Designing a nanobody against a glycerol uptake antiterminator

A phenylalanine on a beta strand offered its ring to the binder at this site, among leucines and scattered charged side chains. It belonged to the target, the glycerol uptake operon antiterminator regulatory protein from Bacillales. All structures and binding effects described here were computed, not measured.

Target sequence: MKNQNTNMKTISYALKTKPVITSIVSDNDLEPVLRTASNIVFLLTGNIFTLKGITERVQDAGKLMFVHLDLMEGLGKDAESVRYLAEVINVDGIVTTRSNLIQFAQKCGLISIQRLFVFDSVSLDNSIRIIKSSKPDAIEVLPGIVVPRVMGKLRQEIDLPVIAGGLISDLDDLKNVLDHGAIGISTSSKELWKWQDDREKK

Starting nanobody: EVQLVESGGGLVQPGGSLRLSCTASGMIGVILRMGWYRQAPGNQRELAATIIYEGLTNYADSVKGRFTISRDKNTVYLQMNSLKPEDTAVYYCHLLINPAVDEQEEYWGQGTQVTVSS

Here is the predicted structure of the unmutated complex.
């Protein structure tokens, strides 16, 4: 309970003035990411051998490191992999579709983000049920462009930070999801990374 | 159930090209990642190329610049150019999903032989 409130505030604070989360799939993206104004990094793919080095570099740059557990090479989708990420790699949090790992991640001291795919009213209802059961620190809704259409119903049932992920390709989409209550977006778009960076210089 | 249909492969001379394809069918839910892993004789299976839901691609260092992975709905393609003898392997299609109906999240193809030899 106390850890979840702290975790929710950590995410919300990190995104308050810098709502763009940088999403990367390789070491090649890392140097550009370290130079961005972003406070949060999502590593969407990777492997057990490179995770510690990437994590240390991200954290040394003053950024929070999140790993998408489901997509990591060499890691099982189980509690031992969560413990490894927490205790050996020392990530700040995880992103996962696996609702059963959310509470275990919290027990390990990790910030937990439940990744959810919303396509229609059935998937939205299922997502709400999943969120109420897993009780994550935040949710990531995919594709992010649906957030404006579904946020009203989400807020009737859920009071957690919402991140819009995927298919946000331009500034109008970004502004639209933020205007409808998302606290941030996750994107690999270097244009949107640059937009945030340029904003910080002014 | 979920099925993977692989095609392509074969024998090619060094410097040649091949195109692999893999189609996922059935009640698959959401595709989180799809791609190819390869296994040469005497070696462990290793990542060659993958593409995730967001459209981002990941390549082994040994194939960067020569292989291109792409996706059209439930079909993924691997364009393999400038092939080298060390690319000789069985290429396995791999599918990772957020399932619609059952609990199985990972599926492997039967494997497609690629042989690069003069």
């Amino acid at each position: 309970m106390k850890n979840q409130n702290t975790n929710m505030k950590t995410i919300s604070y990190a995104l308050k003035t810098k709502p763009v989360i940088t999403s990367i799939v390789s070491d090649n993206d890392l140097e550009p990411v370290l130079r961005t104004a972003s406070n949060i990094v999502f590593l969407l793919t990777g492997n057990i051998f490179t995770l510690k080095g990437i994590t240390e570099r991200v954290q040394d740059a003053g950024k929070l490191m999140f790993v998408h557990l489901d997509l990591m090479e060499g890691l099982g989708k189980d509690a031992e992999s969560v413990r490894y990420l927490a205790e050996v790699i020392n990530v700040d949090g995880i992103v996962t579709t696996r609702s059963n790992l959310i509470q275990f991640a919290q027990k390990c001291g990790l910030i937990s983000i439940q990744r959810l795919f919303v396509f229609d009213s059935v998937s939205l209802d299922n997502s709400i049920r999943i969120i109420k059961s897993s009780k994550p620190d935040a949710i990531e809704v995919l594709p992010g462009i649906v957030v404006p259409r579904v946020m009203g119903k989400l807020r009737q049932e859920i009071d957690l930070p919402v991140i819009a992920g995927g298919l946000i390709s331009d500034l109008d989409d970004l502004k639209n999801v933020l205007d409808h209550g998302a606290i941030g977006i996750s994107t690999s778009s270097k244009e949107l990374w640059k937009w945030q960076d340029d904003r910080e210089k002014k | 159930e979920v099925q993977l249909v692989e095609s392509g492969g074969g024998l090619v001379q060094p410097g040649g090209s091949l195109r692999l394809s893999c189609t996922a069918s059935g009640m698959i839910g959401v595709i989180l990642r799809m791609g190819w892993y390869r296994q040469a004789p005497g070696n462990q299976r290793e990542l060659a190329a993958t593409i995730i839901y967001e459209g981002l691609t990941n390549y082994a260092d040994s194939v960067k610049g020569r292989f291109t992975i792409s996706r059209d709905k439930n079909t993924v393609y691997l364009q393999m150019n400038s092939l080298k003898p060390e690319d000789t392997a069985v290429y396995y299609c791999h599918l990772l999903i957020n399932p619609a109906v059952d609990e199985q999240e990972e599926y492997w193809g039967q494997g497609t032989q690629v042989t690069v030899s003069s």

Numbering ran sequentially along each chain rather than by an antibody scheme. Every swap was in the nanobody, within its binding loops CDR1, CDR2 and CDR3. Each mutant was made from, and compared with, the best design so far, called the incumbent.

The first mutant swapped R to Q at position 33 and V to P at position 101. In CDR1, R33 had formed a salt bridge with target E73 and a hydrogen bond to the backbone of target L71, while V101 in CDR3 had no stable contact. The pair was predicted to diminish binding. The nanobody docked differently, with Q33 grazing target L167 and P101 grazing target R115. Losing the charge pair was a plausible cause, although proline might also have reshaped CDR3.

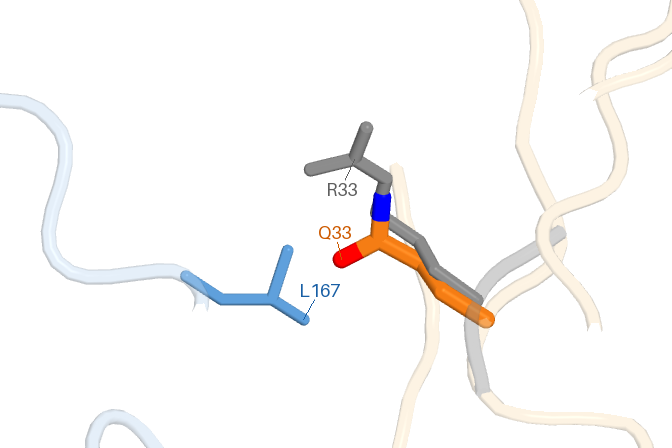
R to Q at position 33 near target L167, with the old binder laid onto the new pose (old side chain gray, new orange, target residues blue). Dashes in these pictures mark polar contacts in a single prediction; the discussion ignores those that don't recur across predictions.

Next came V to D at position 30 and E to L at position 54. V30 had rested against target F117 and F119, and E54 in CDR2 had paired with target R115. Predicted binding fell sharply, and no reliable pose emerged. Either swap could have been responsible, since one brought a charge to an aromatic patch and the other removed a salt bridge partner.

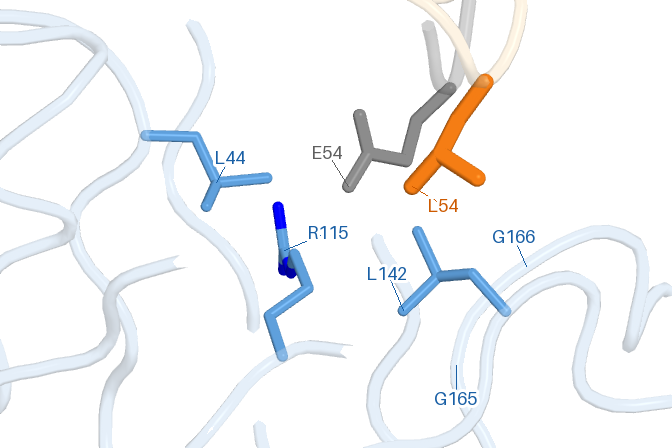
E to L at position 54, with target L44, R115 and L142.

Three swaps followed: V to F at position 30, L to Q at position 32 and Y to I at position 53. All three old residues had touched target F117, with V30 also reaching target F119, L32 target T97 and Y53 target L142. This mutant was predicted to diminish binding. In a shifted pose, F30 added target P143 and Q32 lay against target L71 and F117, but I53 made only glancing contacts. CDR3 lost its salt bridges to target R98 and K77, and these losses may have outweighed the gains.

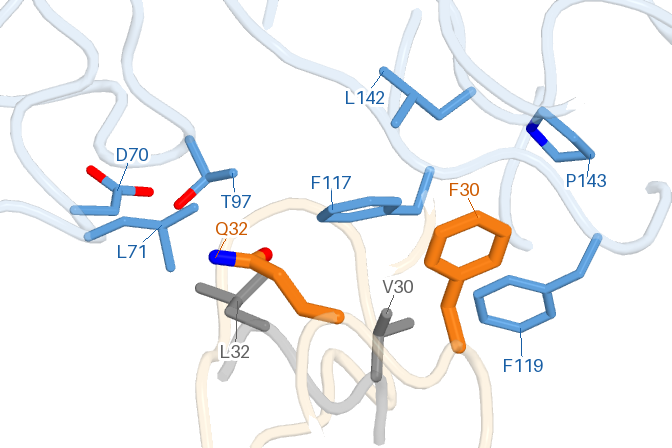
L to Q at position 32 and V to F at position 30, with target L71, F117, F119 and P143.

Another mutant combined R to A at position 33, the partner of target L71 and E73, with Q to E at position 104, which had no lasting contact. Binding was predicted to diminish greatly, and the complex could not be modelled with confidence. Alanine has neither the reach nor the charge of arginine, a likely explanation, though the added acid could have contributed.

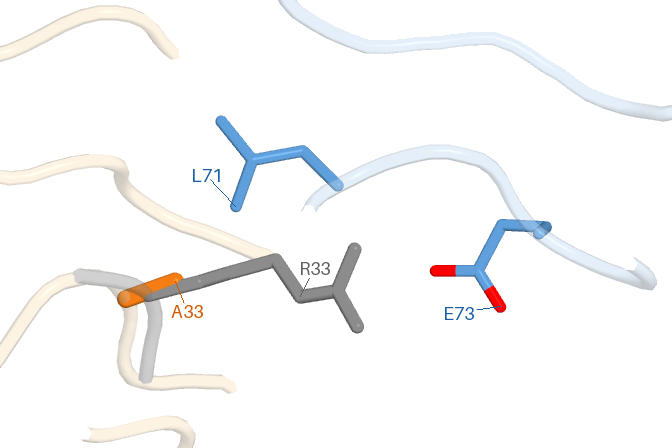
R to A at position 33, laid onto the earlier pose beside target L71 and E73.

In CDR2, L to A at position 56 came with T to I at position 57. L56 had lain against target V25 and S188, whereas T57 had only brushed V25. The swaps were predicted to boost binding, and both passed into the new incumbent. A56 still touched target V25, and I57 had no consistent partner, so the contacts did not explain the gain.

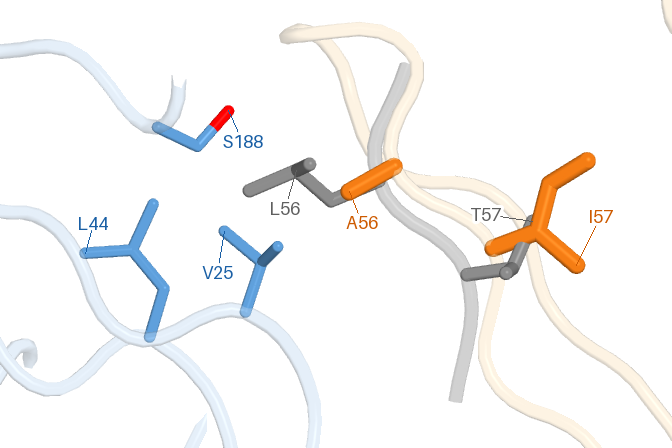
L to A at position 56 and T to I at position 57, with target V25, L44 and S188.

That incumbent received V to I at position 30, R to Q at position 33 and E to D at position 106. V30 had touched target F117, R33 had held target L71 and E73, and E106 had paired with target K77. A large loss of binding was predicted. The pose shifted, and although I30 reached target F117 and F119, the salt bridges to target E73, K77 and R98 disappeared. A new one from binder K64 to target D27 apparently could not compensate.

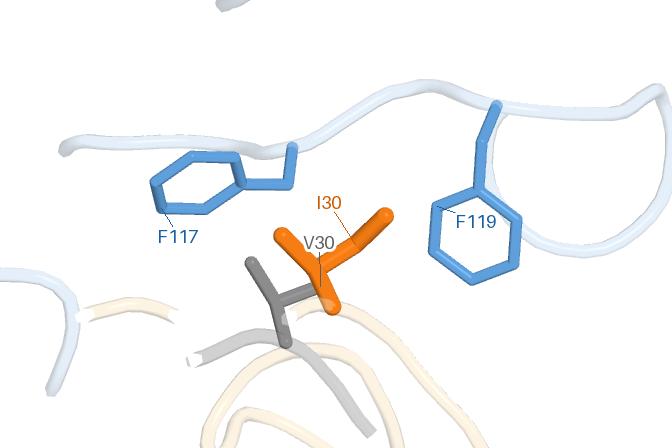
V to I at position 30, with target F117 and F119.

The next swaps were R to L at position 33, Y to F at position 53 and N to L at position 98. On the target, R33 had engaged L71 and E73, Y53 had leaned on F117 and L142, and N98 had skimmed T97 and F117. Together they were predicted to diminish binding severely. No dependable pose was found, but leucine's inability to replace the polar bonds of R33 offered one explanation.

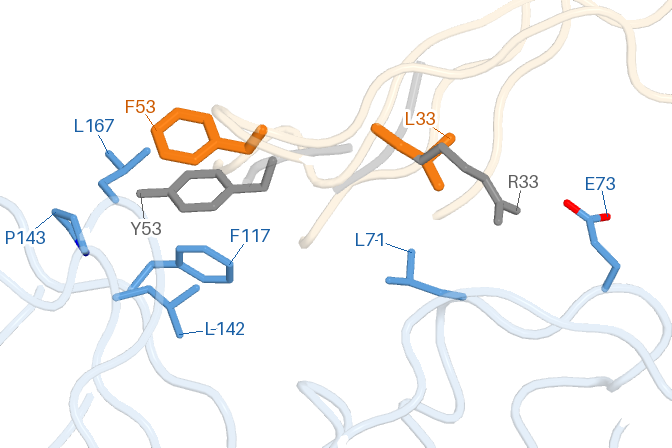
Y to F at position 53 and R to L at position 33, laid onto the earlier pose with target L71, E73, F117 and L142.

V to M at position 30 and L to D at position 32 were tried with N to Y at position 58. V30 and L32 had shared target F117, L32 also touching target T97, and N58 had hydrogen bonded to target T45. Modelled binding dropped steeply, leaving the pose uncertain. Burying aspartate beside a phenyl ring was probably costly, though tyrosine might also have disrupted the hydrogen bond.

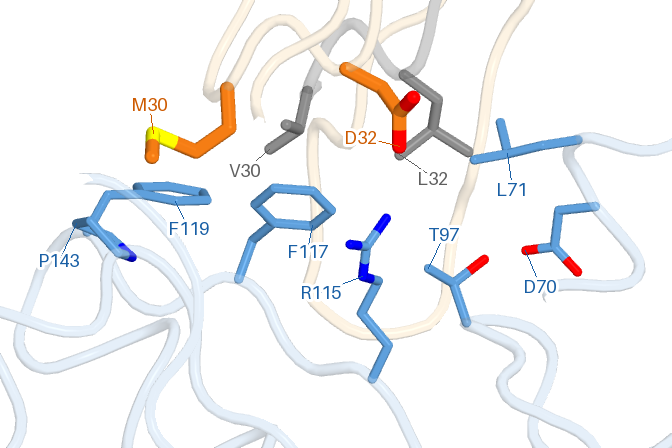
L to D at position 32 and V to M at position 30, with target T97, F117 and F119.

A further mutant carried V to L at position 30, R to K at position 33 and A to M at position 56. On the target, V30 had met F117, R33 had met L71 and E73, and A56 had met V25. The combination was predicted to diminish binding greatly. Yet L30 added target F119, and M56 spread across target S23, V25, L44, T187 and S188. K33 kept the salt bridge but lost the backbone hydrogen bond, suggesting that charge and extra packing could not replace arginine's branched tip.

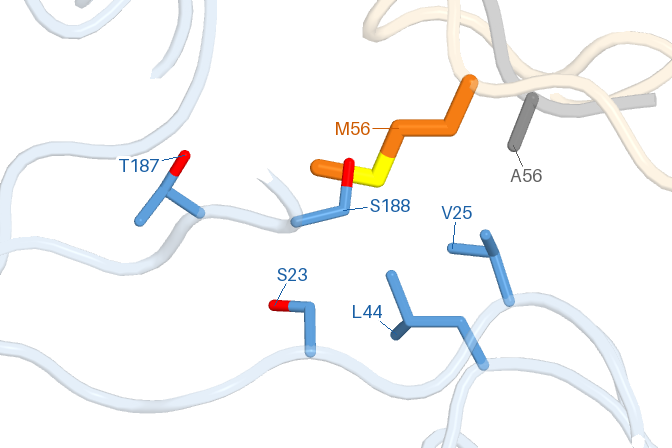
A to M at position 56, with target S23, V25, L44, T187 and S188.

R to L at position 33 and Y to F at position 53 then returned, joined by E to K at position 105. R33 had bonded to target L71 and E73, Y53 had touched target F117 and L142, and E105 had paired with target R98. The prediction was much weaker binding, with no trustworthy pose. Besides removing the arginine, this mutant put a positive charge where target R98 could have repelled it.

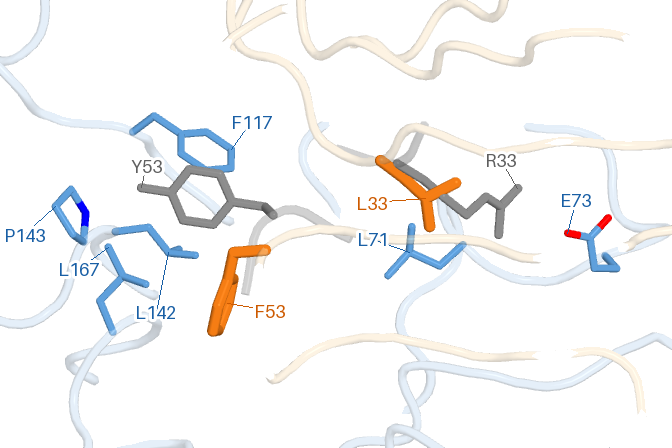
Y to F at position 53 and R to L at position 33, overlaid on the earlier pose near target L71, E73, F117 and L142.

I to T at position 52 was paired with I to Y at position 97. I52 had lightly touched target V25 and L44, and I97 had no regular partner. Predicted binding was essentially unchanged, and the incumbent stayed. The pose shifted, setting T52 against target L71 and V30 against target F119, while Y97 remained unengaged. Binder contacts with target T97 and R98 were lost, so gains and losses may have cancelled.

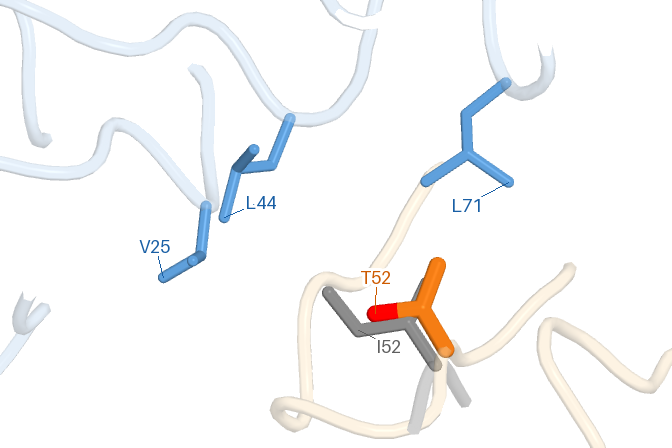
I to T at position 52, with target V25, L44 and L71.

Then came I to M at position 52, E to Q at position 54 and N to R at position 98. E54 had formed the salt bridge with target R115, while I52 had grazed target V25 and L44, and N98 target T97 and F117. These swaps were predicted to diminish binding sharply, and no pose was convincing. As with the earlier leucine at position 54, the missing negative charge was a possible cause, but its effect was not isolated.

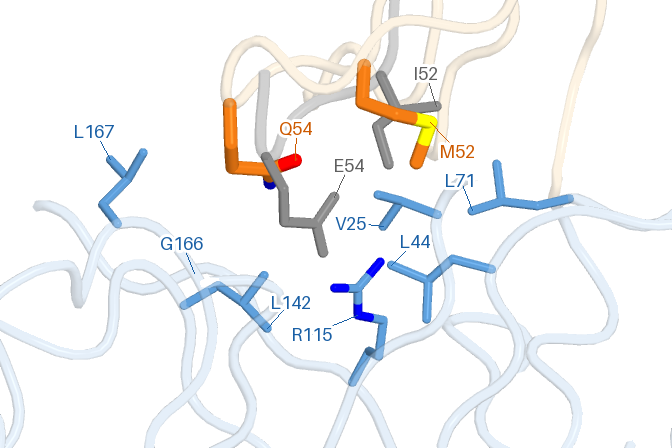
E to Q at position 54 and I to M at position 52, laid onto the earlier pose with target V25, L44 and R115.

I to T at position 52 reappeared with N to L at position 98 and A to G at position 100. I52 had made only faint contact with target V25 and L44, as had N98 with target T97 and F117, and A100 had none that persisted. This mutant was predicted to boost binding and became the incumbent. In a shifted pose, T52 met target L71, L98 settled against target T97 and F117, and framework L47 reached target E73, though the salt bridge to target R98 was lost. G100 had no stable contact. Because T52 had also appeared in a neutral mutant, closer packing or greater flexibility in CDR3 may have made the difference.

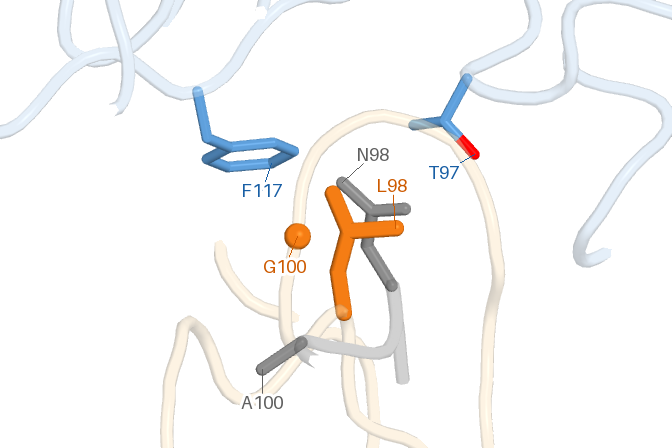
N to L at position 98 and A to G at position 100, with target T97 and F117.

On this background, the swaps were L to F at position 32, I to L at position 57 and L to N at position 98. L32 had touched target F117, and L98 target T97 and F117, while the backbone of I57 by now hydrogen bonded to target V25 and T45. A boost in binding was predicted, and all three were carried forward. F32 spanned target L71 and F117, L57 preserved the backbone bonds, and N98 still touched target F117. The backbone of G100 gained a hydrogen bond to target N126. The larger ring plausibly filled the hydrophobic patch better, and leucine at position 98 appeared dispensable here.

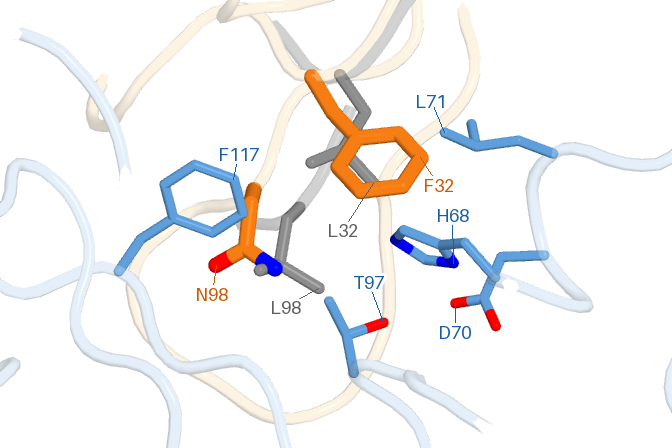
L to F at position 32 and L to N at position 98, with target L71, T97 and F117.

The following mutant swapped V to Y at position 30, R to K at position 33 and G to F at position 100. V30 had contacted target F117 and F119, R33 target E73, and the G100 backbone target N126. Binding was predicted to diminish by a wide margin. Y30 and K33 kept those partners, but F100 merely brushed target N126, and binder Y53 lost target F117. Crowding by the new rings or the loss of arginine might have been responsible.

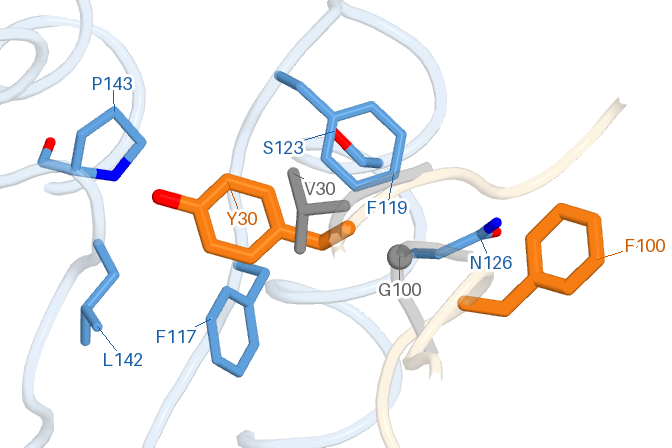
V to Y at position 30 and G to F at position 100, with target F117, F119 and N126.

F to Q at position 32 was combined with R to K at position 33 and L to M at position 57. F32 had covered target L71 and F117, R33 had paired with target E73, and the L57 backbone had bonded to target V25 and T45. Computed binding was greatly diminished. K33 and M57 retained those polar bonds, while Q32 kept target L71 and hydrogen bonded to target H68 but left F117. The bond from G100 to target N126 also vanished. Lost aromatic packing was a likely cause, although every mutant with K33 had fared poorly.

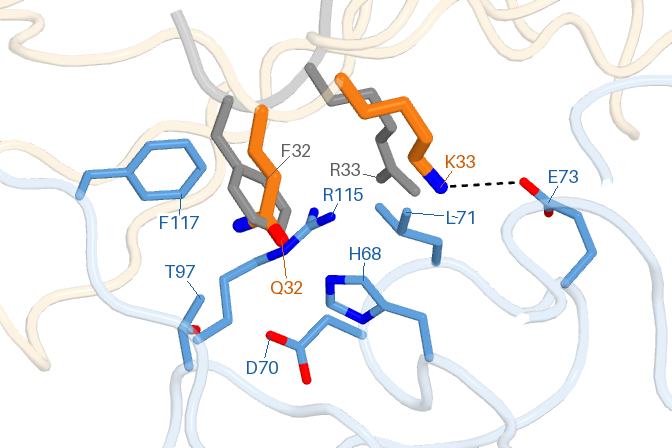
F to Q at position 32 and R to K at position 33, with target H68, L71, E73 and F117.

The best design overall was therefore the incumbent that differed from the start by F32, T52, A56, L57 and G100. It had a confidently modelled interface and was predicted to bind far better than the starting nanobody.

Final nanobody: EVQLVESGGGLVQPGGSLRLSCTASGMIGVIFRMGWYRQAPGNQRELAATITYEGALNYADSVKGRFTISRDKNTVYLQMNSLKPEDTAVYYCHLLINPGVDEQEEYWGQGTQVTVSS

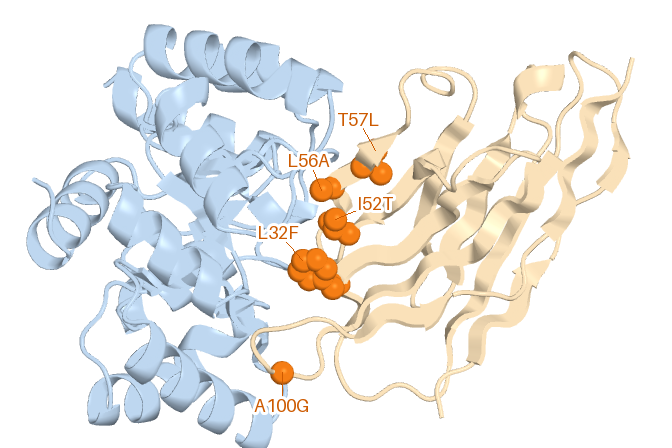
The whole final complex, with the target pale blue, the binder pale orange and side chains that differ from the start as orange spheres.

The predictions favored a hydrophobic cluster around target F117, built from binder V30, F32 and Y53, with T52 against target L71. Beside it they favored arginine at position 33 for target E73 and glutamate at position 54 for target R115. A small residue sufficed at position 56, while backbone hydrogen bonds tied L57 to target V25 and T45, and G100 to target N126. Because swaps always came in groups, each preference remained an inference. The predictions argued against replacing R33, even with lysine, neutralizing E54, putting acidic or amide side chains in place of V30 or F32, and assuming that a bulkier residue with more contacts would bind better.